Editing a nanobody against a Bacteroidota helix-turn-helix domain protein

The target was a helix-turn-helix domain protein from Bacteroidota.

Target sequence: MERIENNSDYYIALSKIESFIARGFDNLSVKETKELETLSLLVEQFETDKYPMPMQASITDVLQNIMHEKKMNKSQLSAFLEIPNSTLSSILNGKKKINMGIAKKLHSKLHIDGNLILETV

Starting nanobody, numbered sequentially along the chain: QVQLVESGGGLVQAGGSLRLSCAASRYTLNLMSMAWFRRAPGKEREFVAAISRTGRRTYYADSVKGRFTISRDHAKNTVSLQMNSLRPEDTAVYYCAIAPSIRLAELVQLADYWGQGTRVTVSA

Predicted complex (target, then binder):
Amino acid sequence: MERIENNSDYYIALSKIESFIARGFDNLSVKETKELETLSLLVEQFETDKYPMPMQASITDVLQNIMHEKKMNKSQLSAFLEIPNSTLSSILNGKKKINMGIAKKLHSKLHIDGNLILETV
Amino acid sequence: QVQLVESGGGLVQAGGSLRLSCAASRYTLNLMSMAWFRRAPGKEREFVAAISRTGRRTYYADSVKGRFTISRDHAKNTVSLQMNSLRPEDTAVYYCAIAPSIRLAELVQLADYWGQGTRVTVSA
């Protein structure tokens, strides 16, 4: 990846970085280490340009990152969380707040930090 | 496998200061955003602070803003947390973690990459 032009590129880059972390830096080739270096700079530049000041990730950001990381689409995620697909879509679009039942599922099934969840309900 | 080593914890009186350090042997932390988390007895892990790969951007939990400063030293391959004006509520085991980005440093999945931590005890 030479540049990040949109949110899709951004989440692809994050997913690649996560995979390198999980595999362990000792297990990266010289080429993979250079790719990690490039991706980390591209991600920082994209965040600096799009989010001019530091801010906490929203629950929507967290859910989108989980879908990219676990290679799930919205239907697969809604099935895993045991909620309607329309409910998940509304949450991702900002049209529906997360209730306590959904918050418990996010915490228990996806291990999302409870403090972050409480800040978004 | 990334192995992070936290140090600098200890026992301190309220109002005191400690400086925590995070290092990795045989790895460069310079390629990554880094975060500090803490876990008090009987509580869930709590985000404390994060720093971007370059060090240009930092982010703090509201509970520590103005008291704690995260920094990094690329030459020493370390990330540090300067903790001033410590309170009994700051008593916890402190962990450093590698983050894919500063914006998403609070993600629960960062827990999979943290070590044993360093204990901080703040007495009244």

None of these binders was made or tested, so every structure and outcome is a prediction.

Trial 1 introduced Y59M/E106V, which likely favored complex formation. In the binder's CDR2 loop, Tyr59 had rested on target Pro54 and Met55, whereas Met59 lay against Met55 and Gln56. In CDR3, Glu106 had lacked a steady partner, but Val106 met target Asp113 and Leu116. Removing a negative charge near an aspartate and a leucine may have helped, though neither edit was tried alone. This variant became the current lead.

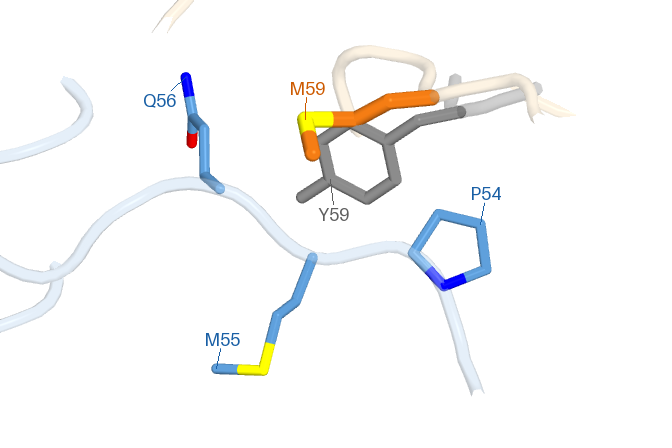
Y59M beside target Pro54, Met55 and Gln56, with the old side chain gray, the new one orange and target residues blue. The close-ups each come from a single predicted structure, whose polar contacts are dashed; some don't hold up in repeat predictions, and the text doesn't count them.

Trial 2 tried M59Y/Q109E, and the short version was likely no change in binding. Restored Tyr59 touched target Pro54 in place of Met55 and Gln56. In CDR3, Gln109 had leaned on target Asp113, while Glu109 contacted His111 and hydrogen-bonded to the backbone of Ile112 and Asp113. Losses elsewhere, including the salt bridge from binder Arg53 to target Glu37, may have offset those bonds. Neither edit was kept.

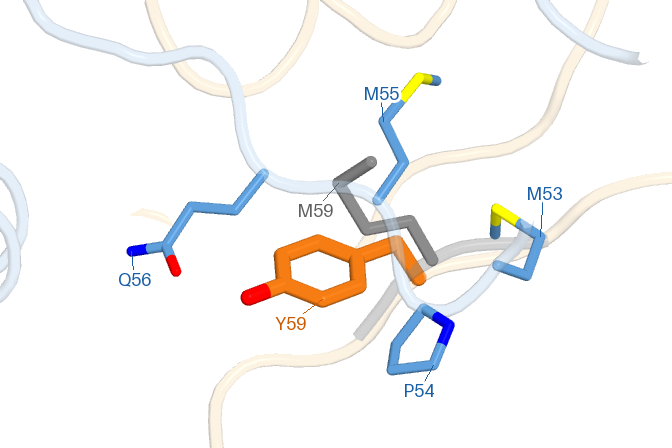
M59Y with target Met53, Pro54, Met55 and Gln56.

In trial 3, the binder with L31D/R53S/I102V was predicted to roughly match the current lead. Asp31 in CDR1 preserved the contacts of Leu31 but put a negative charge beside target Glu37. Ser53 in CDR2 gave up the arginine's hold on target Glu37 and Leu41 while still hydrogen-bonding to Glu44. Position 102 in CDR3 only grazed target Glu47 either way. The Glu37 salt bridge thus appeared dispensable, and the current lead stayed.

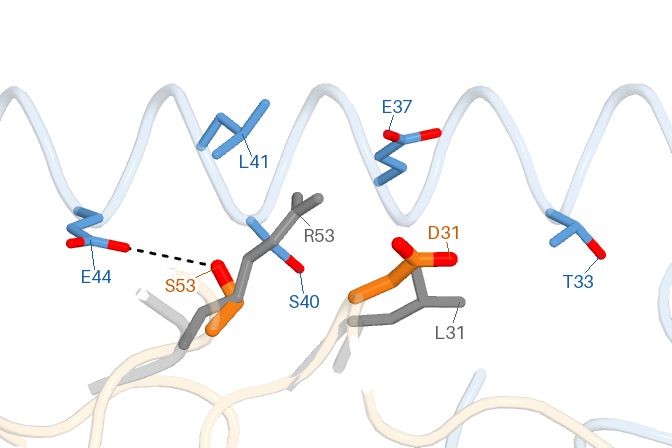
R53S and L31D near target Glu37, Ser40, Leu41 and Glu44.

Against the current lead, R26K/R103Y/Q109H in trial 4 was predicted to give a poorer binder. Tyr103 in CDR3 still lay against target Glu47, Tyr51 and Ala57, but lost the arginine's salt bridge to Asp61 and hydrogen bonds to Tyr51 and Ala57. Lys26 in CDR1 touched target Asp26 without the former salt bridge, and residue 109 moved from target Asp113 to His111. The lost charge pairs were a plausible cause, and the edits were dropped.

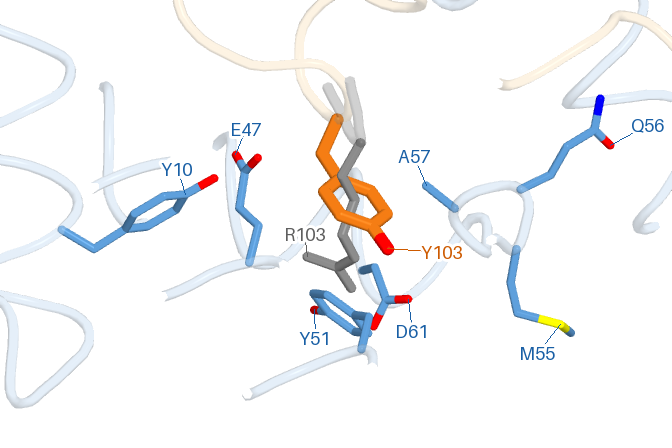
R103Y among target Tyr10, Glu47, Tyr51, Ala57 and Asp61.

Trial 5 introduced L31R/Q109I, which likely disfavored complex formation. Where Leu31 had simply rested on target Glu37, Arg31 formed a salt bridge with it and reached Thr33. However, Ile109 lost the glutamine's contact with target Asp113, and binder Arg57 and Met59 let go of target Pro52, Pro54 and Gln56. The new charge pair apparently could not repay those losses, so the current lead remained.

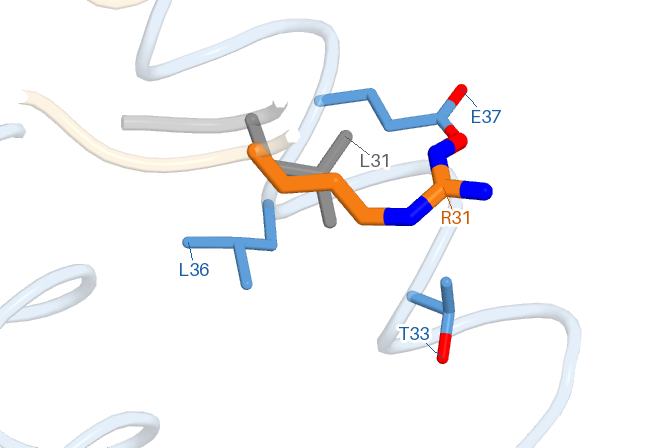
L31R beside target Thr33, Leu36 and Glu37.

The short version for R53Q/Q109E, in trial 6, was likely no change in binding. Gln53 left target Glu37 for Ser40 and Leu41, retaining its backbone hydrogen bond to Glu44. Glu109 lost target Asp113 and found no stable partner, which cast doubt on the bonds it had made in trial 2. Neither edit was carried forward.

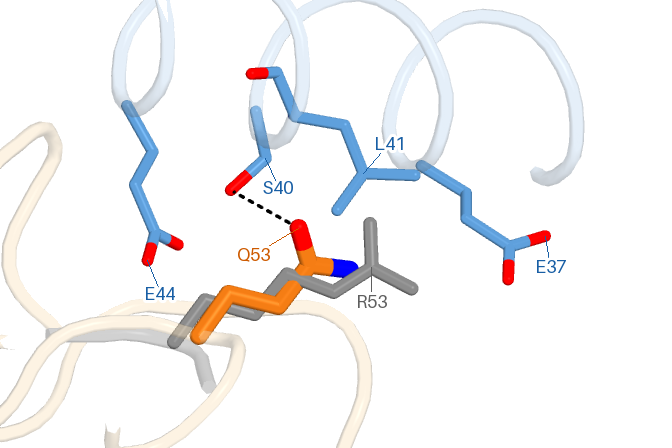
R53Q with target Glu37, Ser40, Leu41 and Glu44.

In trial 7, the binder with R26N/R57F/T58L was predicted to fall far short of the current lead. It could not be placed reliably on the target, leaving only the old contacts as clues. Arg26 had paired with target Asp26, and Thr58 had merely brushed Pro54. Arg57 in CDR2 had donated hydrogen bonds to the target backbone at Tyr51 and Pro52, which a phenylalanine side chain cannot do. All three edits were discarded.

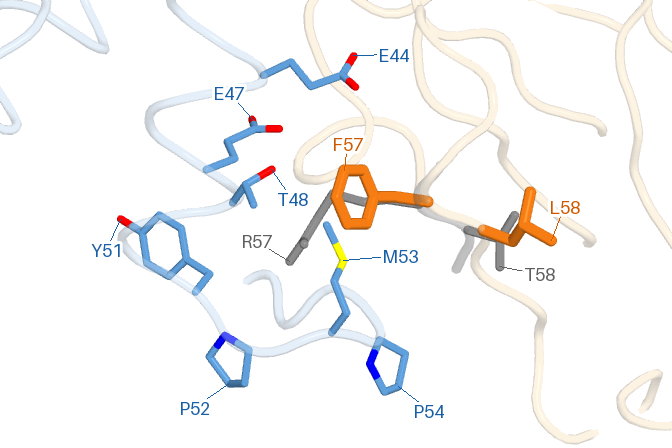
R57F and T58L near target Thr48, Tyr51, Pro52 and Pro54.

Against the current lead, R53G/T58R in trial 8 was predicted to give a better binder. Gly53 shed the arginine's contacts with target Glu37 and Leu41, keeping only the backbone hydrogen bond to Glu44. Arg58, like the threonine before it, hardly reached target Pro54. These contacts did not explain the gain, although glycine may have let CDR2 adopt an easier backbone shape. The variant became the current lead.

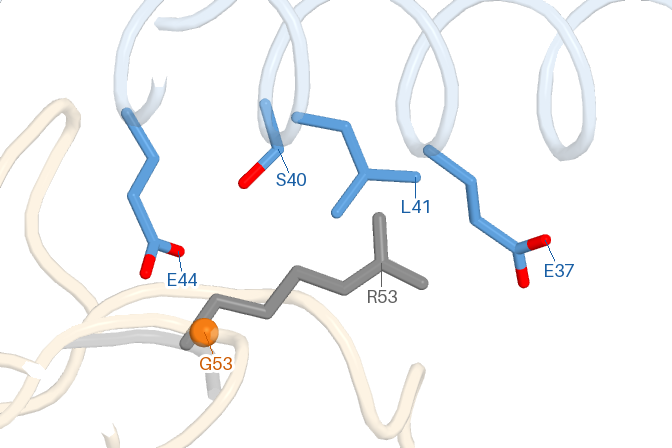
R53G beside target Glu37, Ser40, Leu41 and Glu44.

Trial 9 introduced G53M/R103W, which likely disfavored complex formation. The binder shifted, and Met53 settled against target Ser40 and Leu41 without the backbone bond to Glu44. Trp103 lay on target Glu47, Tyr51 and Met55 but lacked the arginine's salt bridge to Asp61 and hydrogen bonds to Tyr10, Tyr51 and Ala57. As in trial 4, an aromatic ring seemed a poor substitute for that polar network, though the accompanying edit could share the blame. Both were dropped.

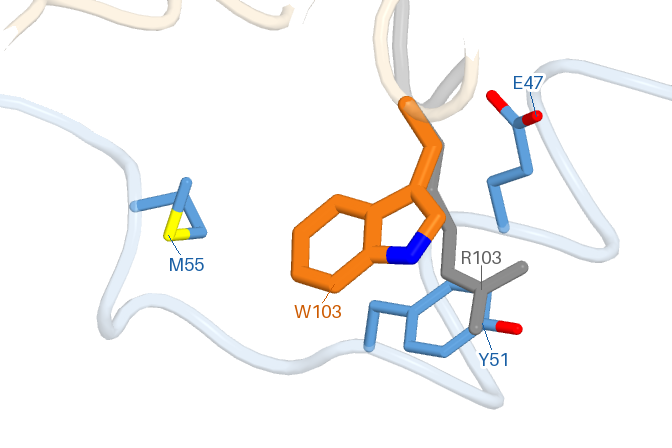
R103W with target Glu47, Tyr51 and Met55, the old binder laid onto the new pose.

Trial 10 tried G53N/R57L/L110I, and the short version was likely much worse binding. Asn53 retained the backbone bond to target Glu44. Leu57 met target Met53 and Met55, giving up the arginine's contacts with Thr48 and Pro54 and its hydrogen bond to the Tyr51 backbone. In CDR3, Ile110 lost the leucine's contact with target His111. Suspicion again fell on removing Arg57, and the current lead stood.

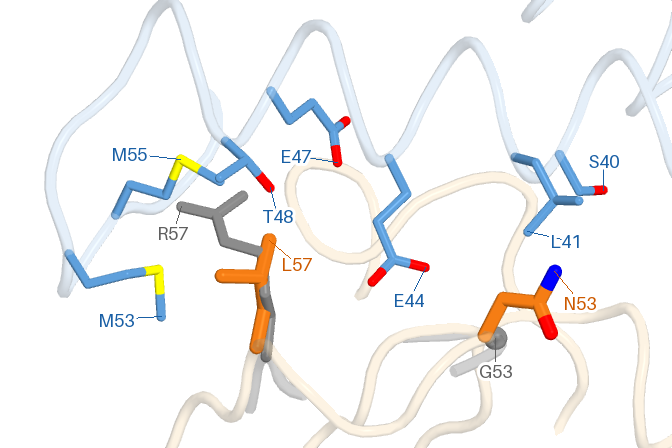
R57L and G53N near target Glu44, Thr48, Met53 and Met55.

In trial 11, the binder with S52K/S101Y/L110H was expected to underperform the current lead by a wide margin. No dependable model of the complex emerged. Previously, Ser52 in CDR2 and Ser101 in CDR3 had hydrogen-bonded to target Glu44 and Glu47, respectively, and Leu110 had touched target His111. Serine bonds at close range, so lysine and tyrosine may have been too large for those spaces. The edits were set aside.

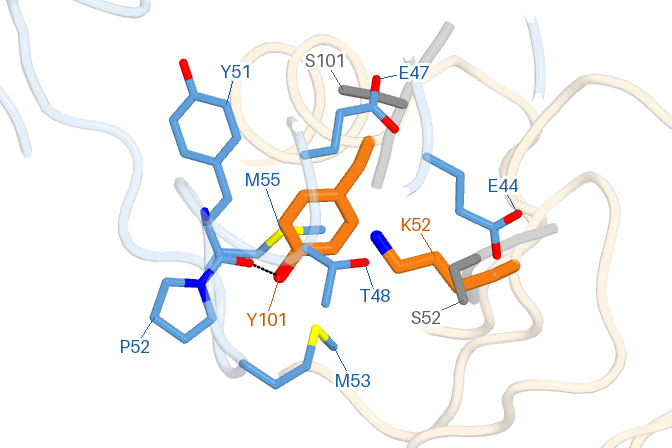
S101Y and S52K beside target Glu44, Glu47, Thr48 and Tyr51.

Against the current lead, L29V/R58K in trial 12 was predicted to leave binding about the same. Val29 in CDR1 reached target Phe25, whereas Leu29 had made no lasting contact, and Lys58 lost the arginine's faint touch on target Pro54. Both positions seemed peripheral enough to tolerate conservative swaps. Neither edit was retained.

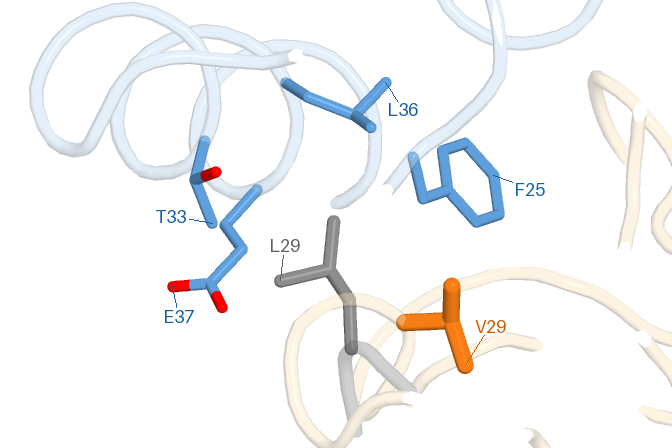
L29V with target Phe25, Thr33, Leu36 and Glu37.

Trial 13 introduced A99Y/I102H/L107W, which likely disfavored complex formation strongly. The new contacts of these CDR3 residues were too uncertain to read. Beforehand, Ala99 and Ile102 had skimmed target Ile21 and Glu47, respectively, while Leu107 had sat against target Val62 and Asn65. Adding three rings may have crowded the interface or distorted the loop. The current lead was unchanged.

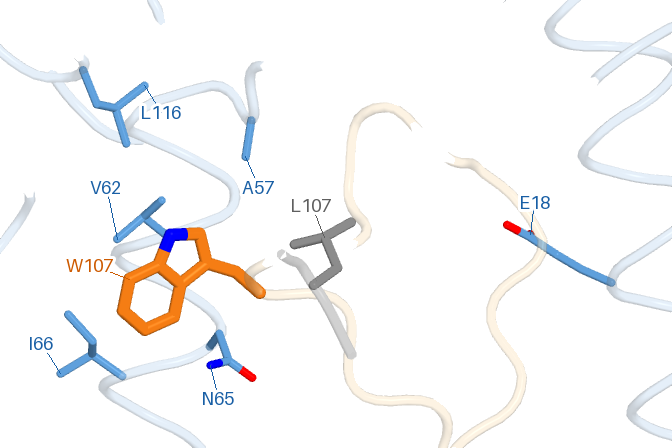
L107W among target Val62, Asn65, Ile66 and Leu116.

The short version for P100I/I102F/L110Y, in trial 14, was likely better binding. Pro100 in CDR3 had touched only target Glu18, but Ile100 also reached Leu14 and Ile17, a nonpolar helix surface suited to a branched hydrocarbon side chain. Residue 110 moved from target His111 to Asn65, while Phe102 remained at the fringe of target Glu47. Fuller hydrophobic packing was a reasonable explanation, although no edit could be credited alone. All three entered the current lead.

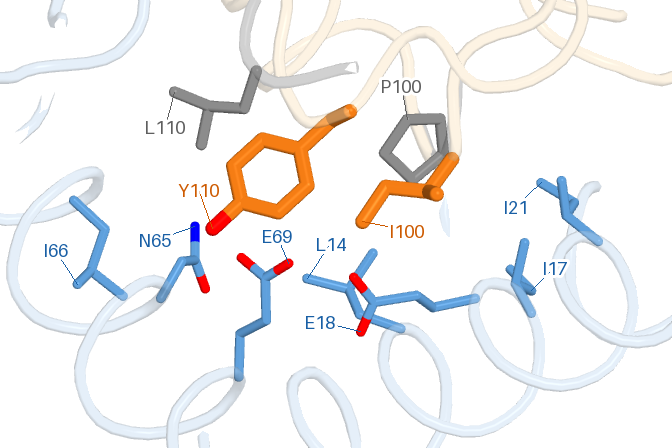
P100I and L110Y near target Leu14, Ile17, Glu18 and Asn65.

In trial 15, the binder with R26K/R57G was predicted to trail far behind the current lead. Lys26 scarcely reached target Asp26, with which the arginine had formed a salt bridge. Gly57 lost both the packing against target Thr48 and the hydrogen bonds to the backbone of Tyr51 and Met53. Arginine's reach and hydrogen-bonding tip probably mattered at one or both sites, and the edits were rejected.

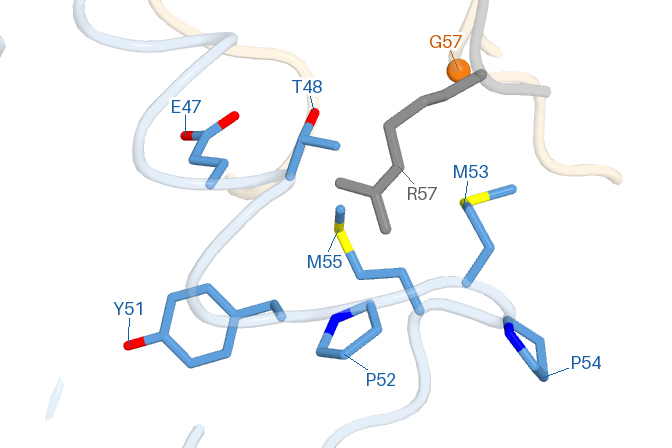
R57G beside target Thr48, Tyr51, Pro52 and Met53.

The best design overall came from trial 14 and carried R53G/T58R/Y59M/P100I/I102F/E106V/L110Y. It was predicted to bind far better than the starting nanobody, with moderate confidence in its modelled interface.

Final sequence: QVQLVESGGGLVQAGGSLRLSCAASRYTLNLMSMAWFRRAPGKEREFVAAISGTGRRRMYADSVKGRFTISRDHAKNTVSLQMNSLRPEDTAVYYCAIAISFRLAVLVQYADYWGQGTRVTVSA

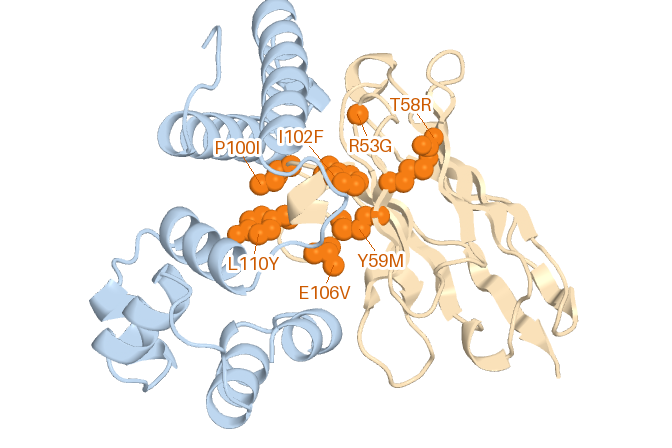
The whole final complex, with the target pale blue, the binder pale orange and side chains that differ from the start as orange spheres.

Taken together, the predictions favored a binder that met the target's acidic residues with well-placed polar groups. Small hydroxyl side chains at binder Ser52, Thr54 and Ser101 engaged target Glu44 and Glu47, while position 53 needed no side chain to bond to Glu44. Binder Arg26 and Arg103 paired with target Asp26 and Asp61, and binder Arg57 held the backbone of the target loop around Tyr51. Nonpolar contacts completed the site, with binder Met32, Ile98 and Ile100 covering the target patch of Leu14, Ile17, Ile21 and Phe25, and binder Leu107 and Tyr110 resting on target Val62 and Asn65.

Because edits always came in groups, the cautions for single positions were inferences. Every variant that replaced binder Arg26, Arg57 or Arg103 was predicted to bind worse, as were those that added bulk at positions 52 and 101 or at 99 and 107. A salt bridge to target Glu37 brought no evident benefit. The predictions therefore favored keeping those three arginines, leaving the serines small and filling out the hydrophobic contact around binder position 100.